# Substitutions in a nanobody against a thioesterase domain-containing protein

The target is a thioesterase domain-containing protein from Betaproteobacteria.

Target sequence: MAAFMQKIPFSQHLGIKVDALQKGMARLSMAIRPEFMTSWGTAHGGSILALLDITLSMTARTLYDPPRSIMTIDLSTQFIGTTTGILRAEGRVLKAGQTTVFCEGEARSDAGELVAKAIGTFRTRSPK

Starting nanobody, numbered sequentially along the chain: QVQLVESGGGSVQAGGSLRLSCAASGNTSRLFAMGWFRQGPGKEREGVASIVRSFGLTYYTDSVKGRFTISQDNAKNTIYLQMNSLKPEDTAMYFCAGMKIWIENWFQESNVDYWGRGTQVTVSS

A model of the two together, with the target as the first chain:
Amino acid sequence: MAAFMQKIPFSQHLGIKVDALQKGMARLSMAIRPEFMTSWGTAHGGSILALLDITLSMTARTLYDPPRSIMTIDLSTQFIGTTTGILRAEGRVLKAGQTTVFCEGEARSDAGELVAKAIGTFRTRSPK
Amino acid sequence: QVQLVESGGGSVQAGGSLRLSCAASGNTSRLFAMGWFRQGPGKEREGVASIVRSFGLTYYTDSVKGRFTISQDNAKNTIYLQMNSLKPEDTAMYFCAGMKIWIENWFQESNVDYWGRGTQVTVSS
Repeated sequence: MAAFMQKIPFSQHLGIKVDALQKGMARLSMAIRPEFMTSWGTAHGGSILALLDITLSMTARTLYDPPRSIMTIDLSTQFIGTTTGILRAEGRVLKAGQTTVFCEGEARSDAGELVAKAIGTFRTRSPK
Repeated sequence: QVQLVESGGGSVQAGGSLRLSCAASGNTSRLFAMGWFRQGPGKEREGVASIVRSFGLTYYTDSVKGRFTISQDNAKNTIYLQMNSLKPEDTAMYFCAGMKIWIENWFQESNVDYWGRGTQVTVSS
């Protein structure tokens, strides 16, 4: 598990793993534990949202060296499927300005089936 | 395109310390991550440590955790490997590696885009 993710309590609590990083892209994954499920035994929409928000936020963060604080302004998600296993998300930058980053991404099951698609807007701030 | 130059290798007795340096030059904006690999006598080259440059995220193989520390000075395009509590099994040629993308199996050679020439580390009992 990446040391950066270990410093973020929410990401650590969710068990989020960094699978790949490059400028303008992040891939993250999360195992869907029982506490992350609906009463029907599949991934809760909130769990899917959490992974997508963190994935797209991290995607925006890859653009900046030194890193900047990233704040979610909006996240719009279409829930298309679900999963009981590992949820895998990828984010990509659509456009970046000086303080605003637009990203898109998707979450897929371990078998590669589409679970959700998202677009998001993120605000950057100067490092503390 | 990208050149990696290692330094700081040498001979040391077991229990000693060494610090390796790797300076990157050329089109270094392509290097999202850097790391260290090593090749012992008669062995395949294996990953030791890696760092995601803009995030400062560090990763280690189990055999060196707690003994080795990777660090960076991005103003100088340089990474370091502080090797403490050295053992004879740490004897190897140490190679600097540059990566355009970091992935979780960073320790595999197929994910390395640029190699240094290596610097020898010898640990005597």

All structures and outcomes here are computed predictions, not measurements.

## 1. I101N+E104K

In the binder's CDR3, I101 rests against target Q22, while E104 forms a backbone hydrogen bond with target D19, bringing negative charges together. How does I101N+E104K affect predicted binding strength?

Predicted strength increases, and this mutant becomes the template for further substitutions. N101 still meets Q22, while K104 keeps the backbone bond and adds packing and a salt bridge with D19, despite the nearby positive target R88. Turning repulsion into attraction plausibly helps, though neither substitution is tested alone.

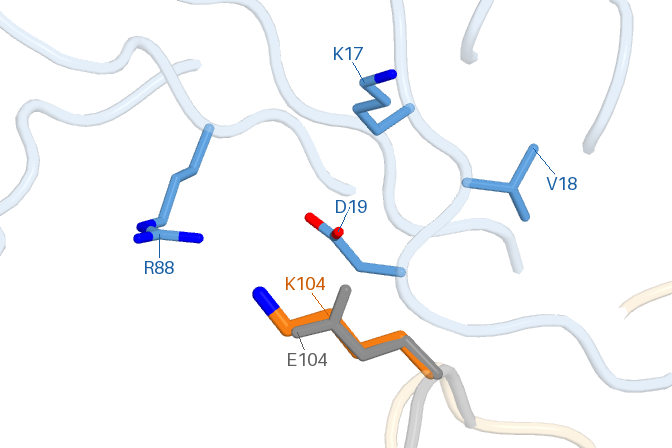
E104K near target D19 and R88, with the old side chain gray, the new one orange and target residues blue. Dashes in these pictures mark polar contacts in a single prediction; some don't hold up in repeat predictions, and the text doesn't count them.

## 2. W102K

CDR3's W102 lies against target V18 and pairs its backbone with that of target L21. Is W102K a predicted downgrade from the template?

Yes, a large one. No reliable binding arrangement emerges. Lysine could supply the same backbone bond, so the likely loss is tryptophan's broad hydrophobic surface.

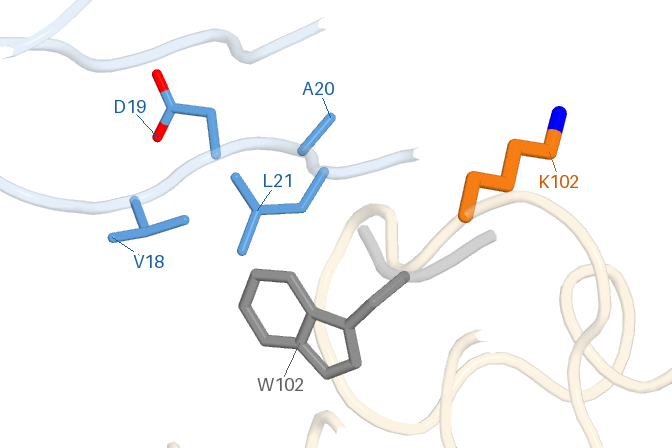
W102K overlaid on the template's pose, with target V18 and L21.

## 3. F55R

CDR2's F55 nestles against target L21 and the target's helical residues M58, R61 and T62. With F55R, would the binder be expected to hold on more firmly?

No, far less firmly. The mutant cannot be placed with confidence. A positive charge probably suits neither the nonpolar L21 and M58 nor the positive R61.

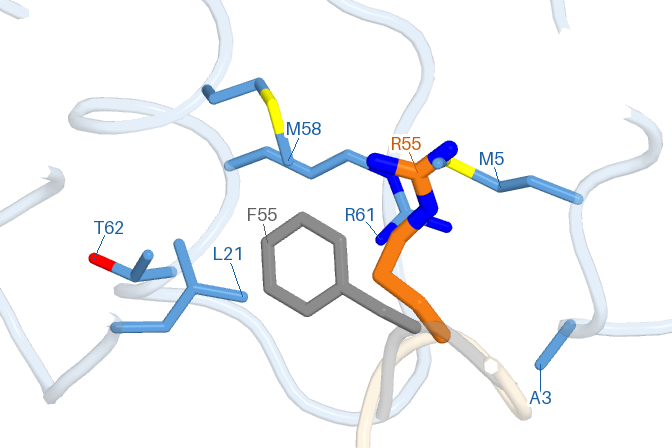
F55R overlaid on the template's pose, with target L21, M58, R61 and T62.

## 4. N101A

The binder's N101 touches target Q22. What does N101A do to computed binding strength?

Computed strength increases, and A101 joins the template. Alanine also touches Q22, so the contacts leave the gain unexplained. A small side chain may simply fit more easily.

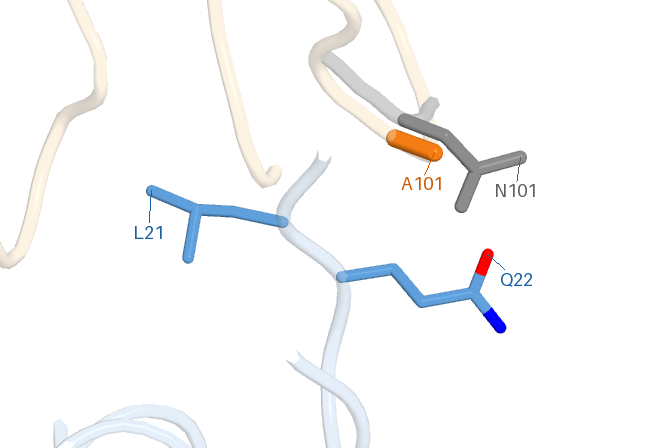
N101A beside target L21 and Q22.

## 5. L57Y

CDR2's L57 leans on target F4. Should L57Y count as a predicted downgrade?

Yes, a downgrade, and the template stands. Tyrosine contacts target V18 instead of F4, an exchange that apparently does not pay in this setting.

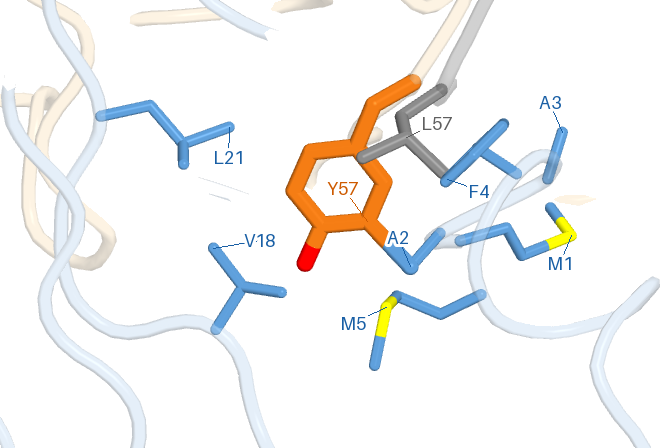
L57Y with target F4 and V18.

## 6. F55D+Y59H

In CDR2, F55 presses against target M58, R61 and T62, while Y59 grazes target Q6 and V18. Would F55D+Y59H give a firmer modelled grip?

No, a much weaker one, with no dependable placement on the target. Burying a carboxylate where a ring sat is probably costly, but Y59H may contribute too.

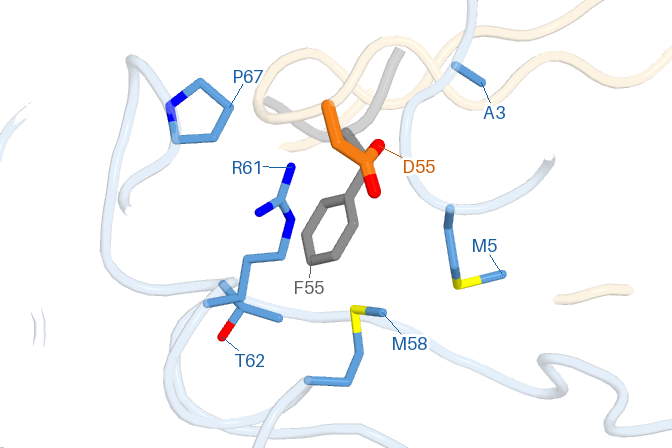
F55D with target M58, R61 and T62.

## 7. G56S

CDR2's G56 only brushes target A2. What is the impact of G56S on predicted binding strength?

It is essentially unaffected, and the template keeps glycine. Serine skims target M1 and A3, presumably too lightly to matter.

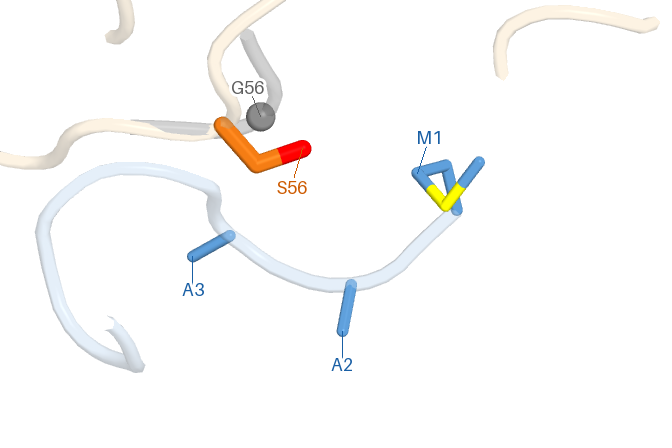
G56S near target M1, A2 and A3.

## 8. L31I+L57Y

CDR1's L31 makes no lasting target contact, and CDR2's L57 still meets target F4. Is L31I+L57Y a step down in the predictions?

No, an upgrade, and both substitutions enter the template. I31 also lacks stable contact, but Y57 now lies against target M58. Since L57Y alone hurts the same template, L31I makes the difference, perhaps by adjusting how the loops sit. Whether L31I helps by itself is untested.

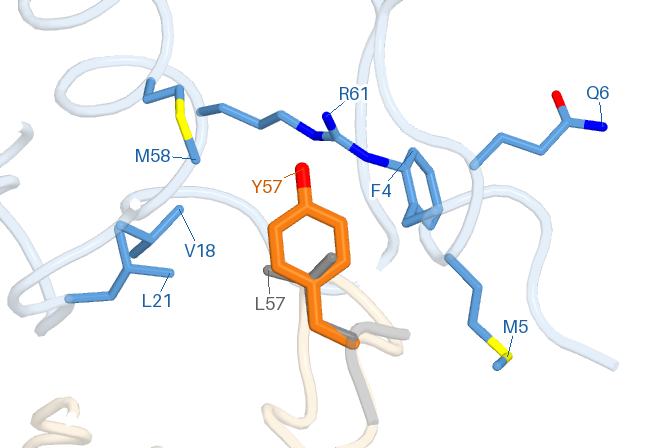
L57Y with target F4, V18 and M58.

## 9. G56F+Y57A

The binder's G56 has no consistent target partner, while its Y57 rests on target M58. Would G56F+Y57A be predicted to hold the target more tightly?

No, far less tightly. The binder shifts, F56 finds no steady partner, and A57 merely grazes target M1. Losing tyrosine's packing, glycine's backbone freedom, or both could be responsible.

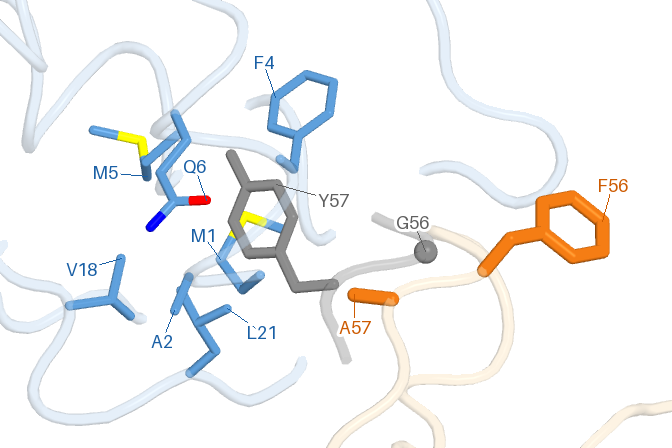
G56F+Y57A with target M1, F4 and V18.

## 10. F55L

The binder's F55 contacts target L21, M58, R61 and T62. How does F55L change modelled binding strength?

It decreases sharply. Leucine keeps the same partners, and binder W102 even gains contact with target A20, so the contacts do not explain the drop. A flat ring may fill this site better than a smaller, branched chain.

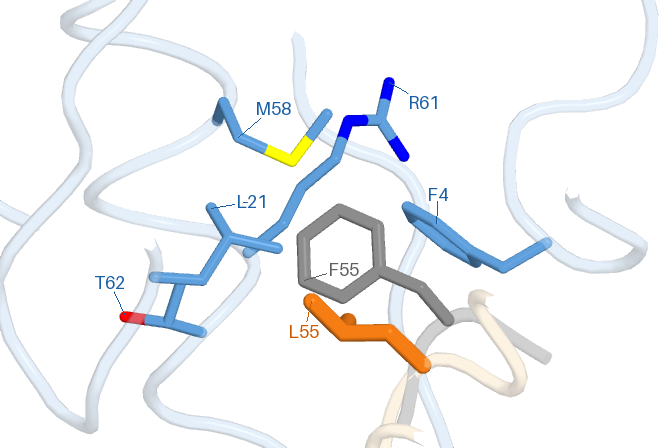
F55L among target L21, M58, R61 and T62.

## 11. F55Y

F55Y adds a hydroxyl to that same binder ring, between target L21 and the helix. Is this a predicted downgrade?

Yes, a severe one. In a shifted pose, Y55 touches target F4, M58 and P67 and hydrogen-bonds to the backbones of target F4 and R61. Binder R53 and S54 gain polar bonds to target D65, but binder Y57 loses target M58 and binder I103 loses target A20. The hydroxyl seemingly cannot fit the original arrangement, and the new bonds do not compensate.

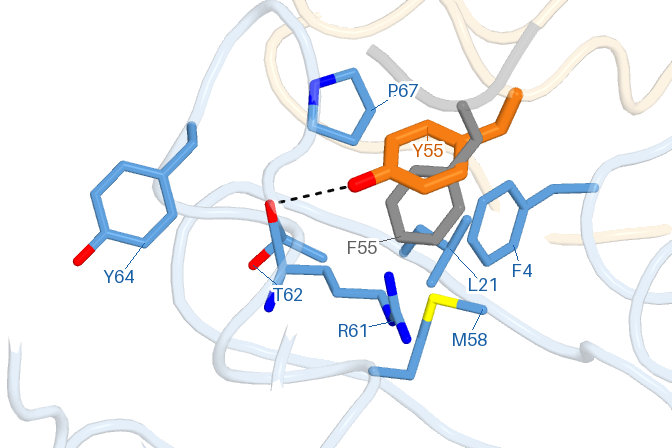
F55Y with target F4, M58, R61 and P67.

## 12. I51P

I51, in CDR2, has no persistent contact with the target. With I51P, would the computed hold be firmer?

No, far weaker. P51 does not engage the target either, yet binder R53 and N74 gain bonds to target D65, while binder S54 and Y57 lose their packing on target D65 and M58, respectively. Proline restricts the backbone and removes an amide hydrogen, so it may distort CDR2.

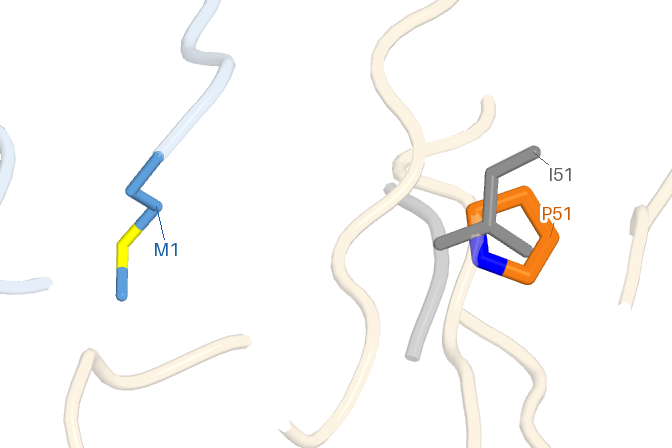
I51P with target M1.

## 13. I103F

CDR3's I103 sits against target A20. What effect does I103F have on predicted binding strength?

Predicted strength increases, and the template takes F103. The ring still covers A20, while binder F55 gains a backbone hydrogen bond to target K7 and binder Y57 settles against that lysine. Small A20 may leave room for a broader side chain, though the benefit could also arise indirectly through CDR2.

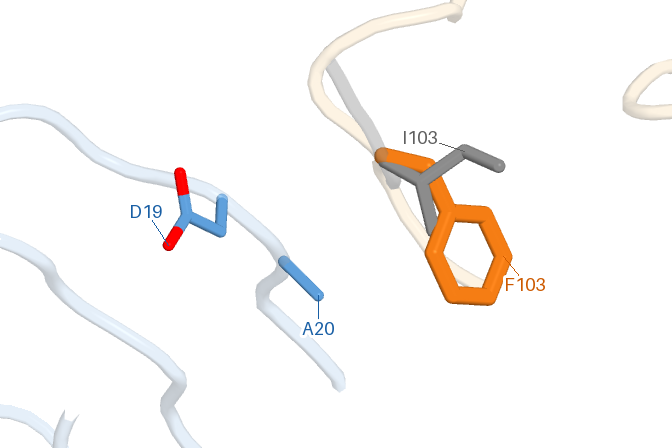
I103F beside target D19 and A20.

## 14. F55M+Y57P

Binder F55 contacts target K7, L21, M58, R61 and T62. Binder Y57 now spans target M5, Q6, K7, V18 and M58, hydrogen-bonding to Q6's backbone. Should F55M+Y57P be considered a predicted downgrade?

Yes, a large one. The binder moves, M55 lacks the K7 and R61 contacts, and P57 only brushes target L21. Binder T58 also loses its backbone bond to target Q6. Removing both rings probably undermines CDR2's packing, although the substitutions' effects cannot be separated.

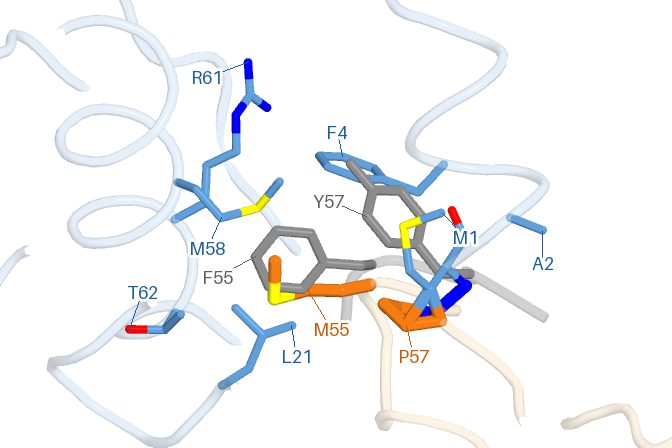
F55M+Y57P with target L21, M58, R61 and T62.

## 15. F32L+A101V

CDR1's F32 lies across target L21, Q22, K23 and T62, and CDR3's A101 also meets Q22. Would F32L+A101V be expected to grip more firmly?

No, far less firmly, and no trustworthy complex emerges. Leucine may cover too little surface, or valine may crowd Q22; either could be responsible.

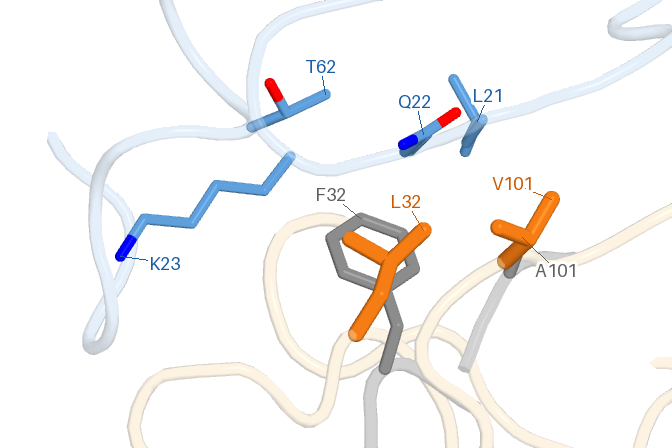
F32L+A101V with target L21, Q22, K23 and T62.

## What the target wants

The best design is mutant 13, carrying L31I+L57Y+I101A+I103F+E104K relative to the start. It is predicted to bind far better, with a confidently modelled interface.

Final sequence: QVQLVESGGGSVQAGGSLRLSCAASGNTSRIFAMGWFRQGPGKEREGVASIVRSFGYTYYTDSVKGRFTISQDNAKNTIYLQMNSLKPEDTAMYFCAGMKAWFKNWFQESNVDYWGRGTQVTVSS

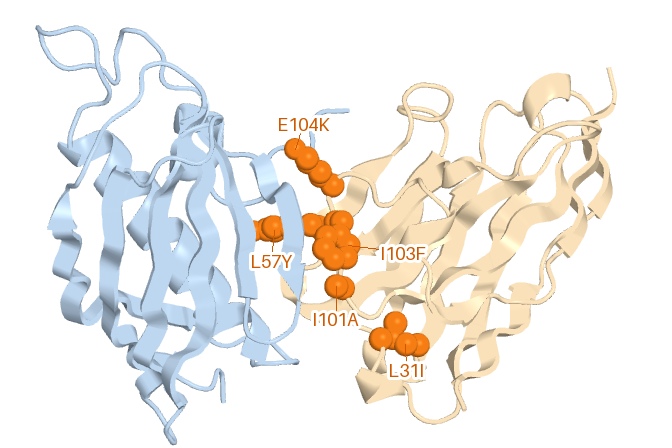
The final complex, with the target pale blue, the binder pale orange and side chains that differ from the start as orange spheres.

The predictions favor aromatic packing around target L21, V18 and the helix bearing M58, R61 and T62. Binder position 55 prefers phenylalanine, with even leucine and tyrosine faring much worse. W102 is worth keeping, and probably F32, though it is only changed in a pair. Tyrosine at 57 is favored in company with I31.

Along the target strand from D19 to Q22, the predictions favor a CDR3 that keeps its backbone hydrogen bonds and offers small alanine at 101, aromatic phenylalanine at 103 and, probably, a positive charge at 104 facing D19. They argue against charges at binder positions 55 and 102, proline at 51, and combinations that strip the ring from 57.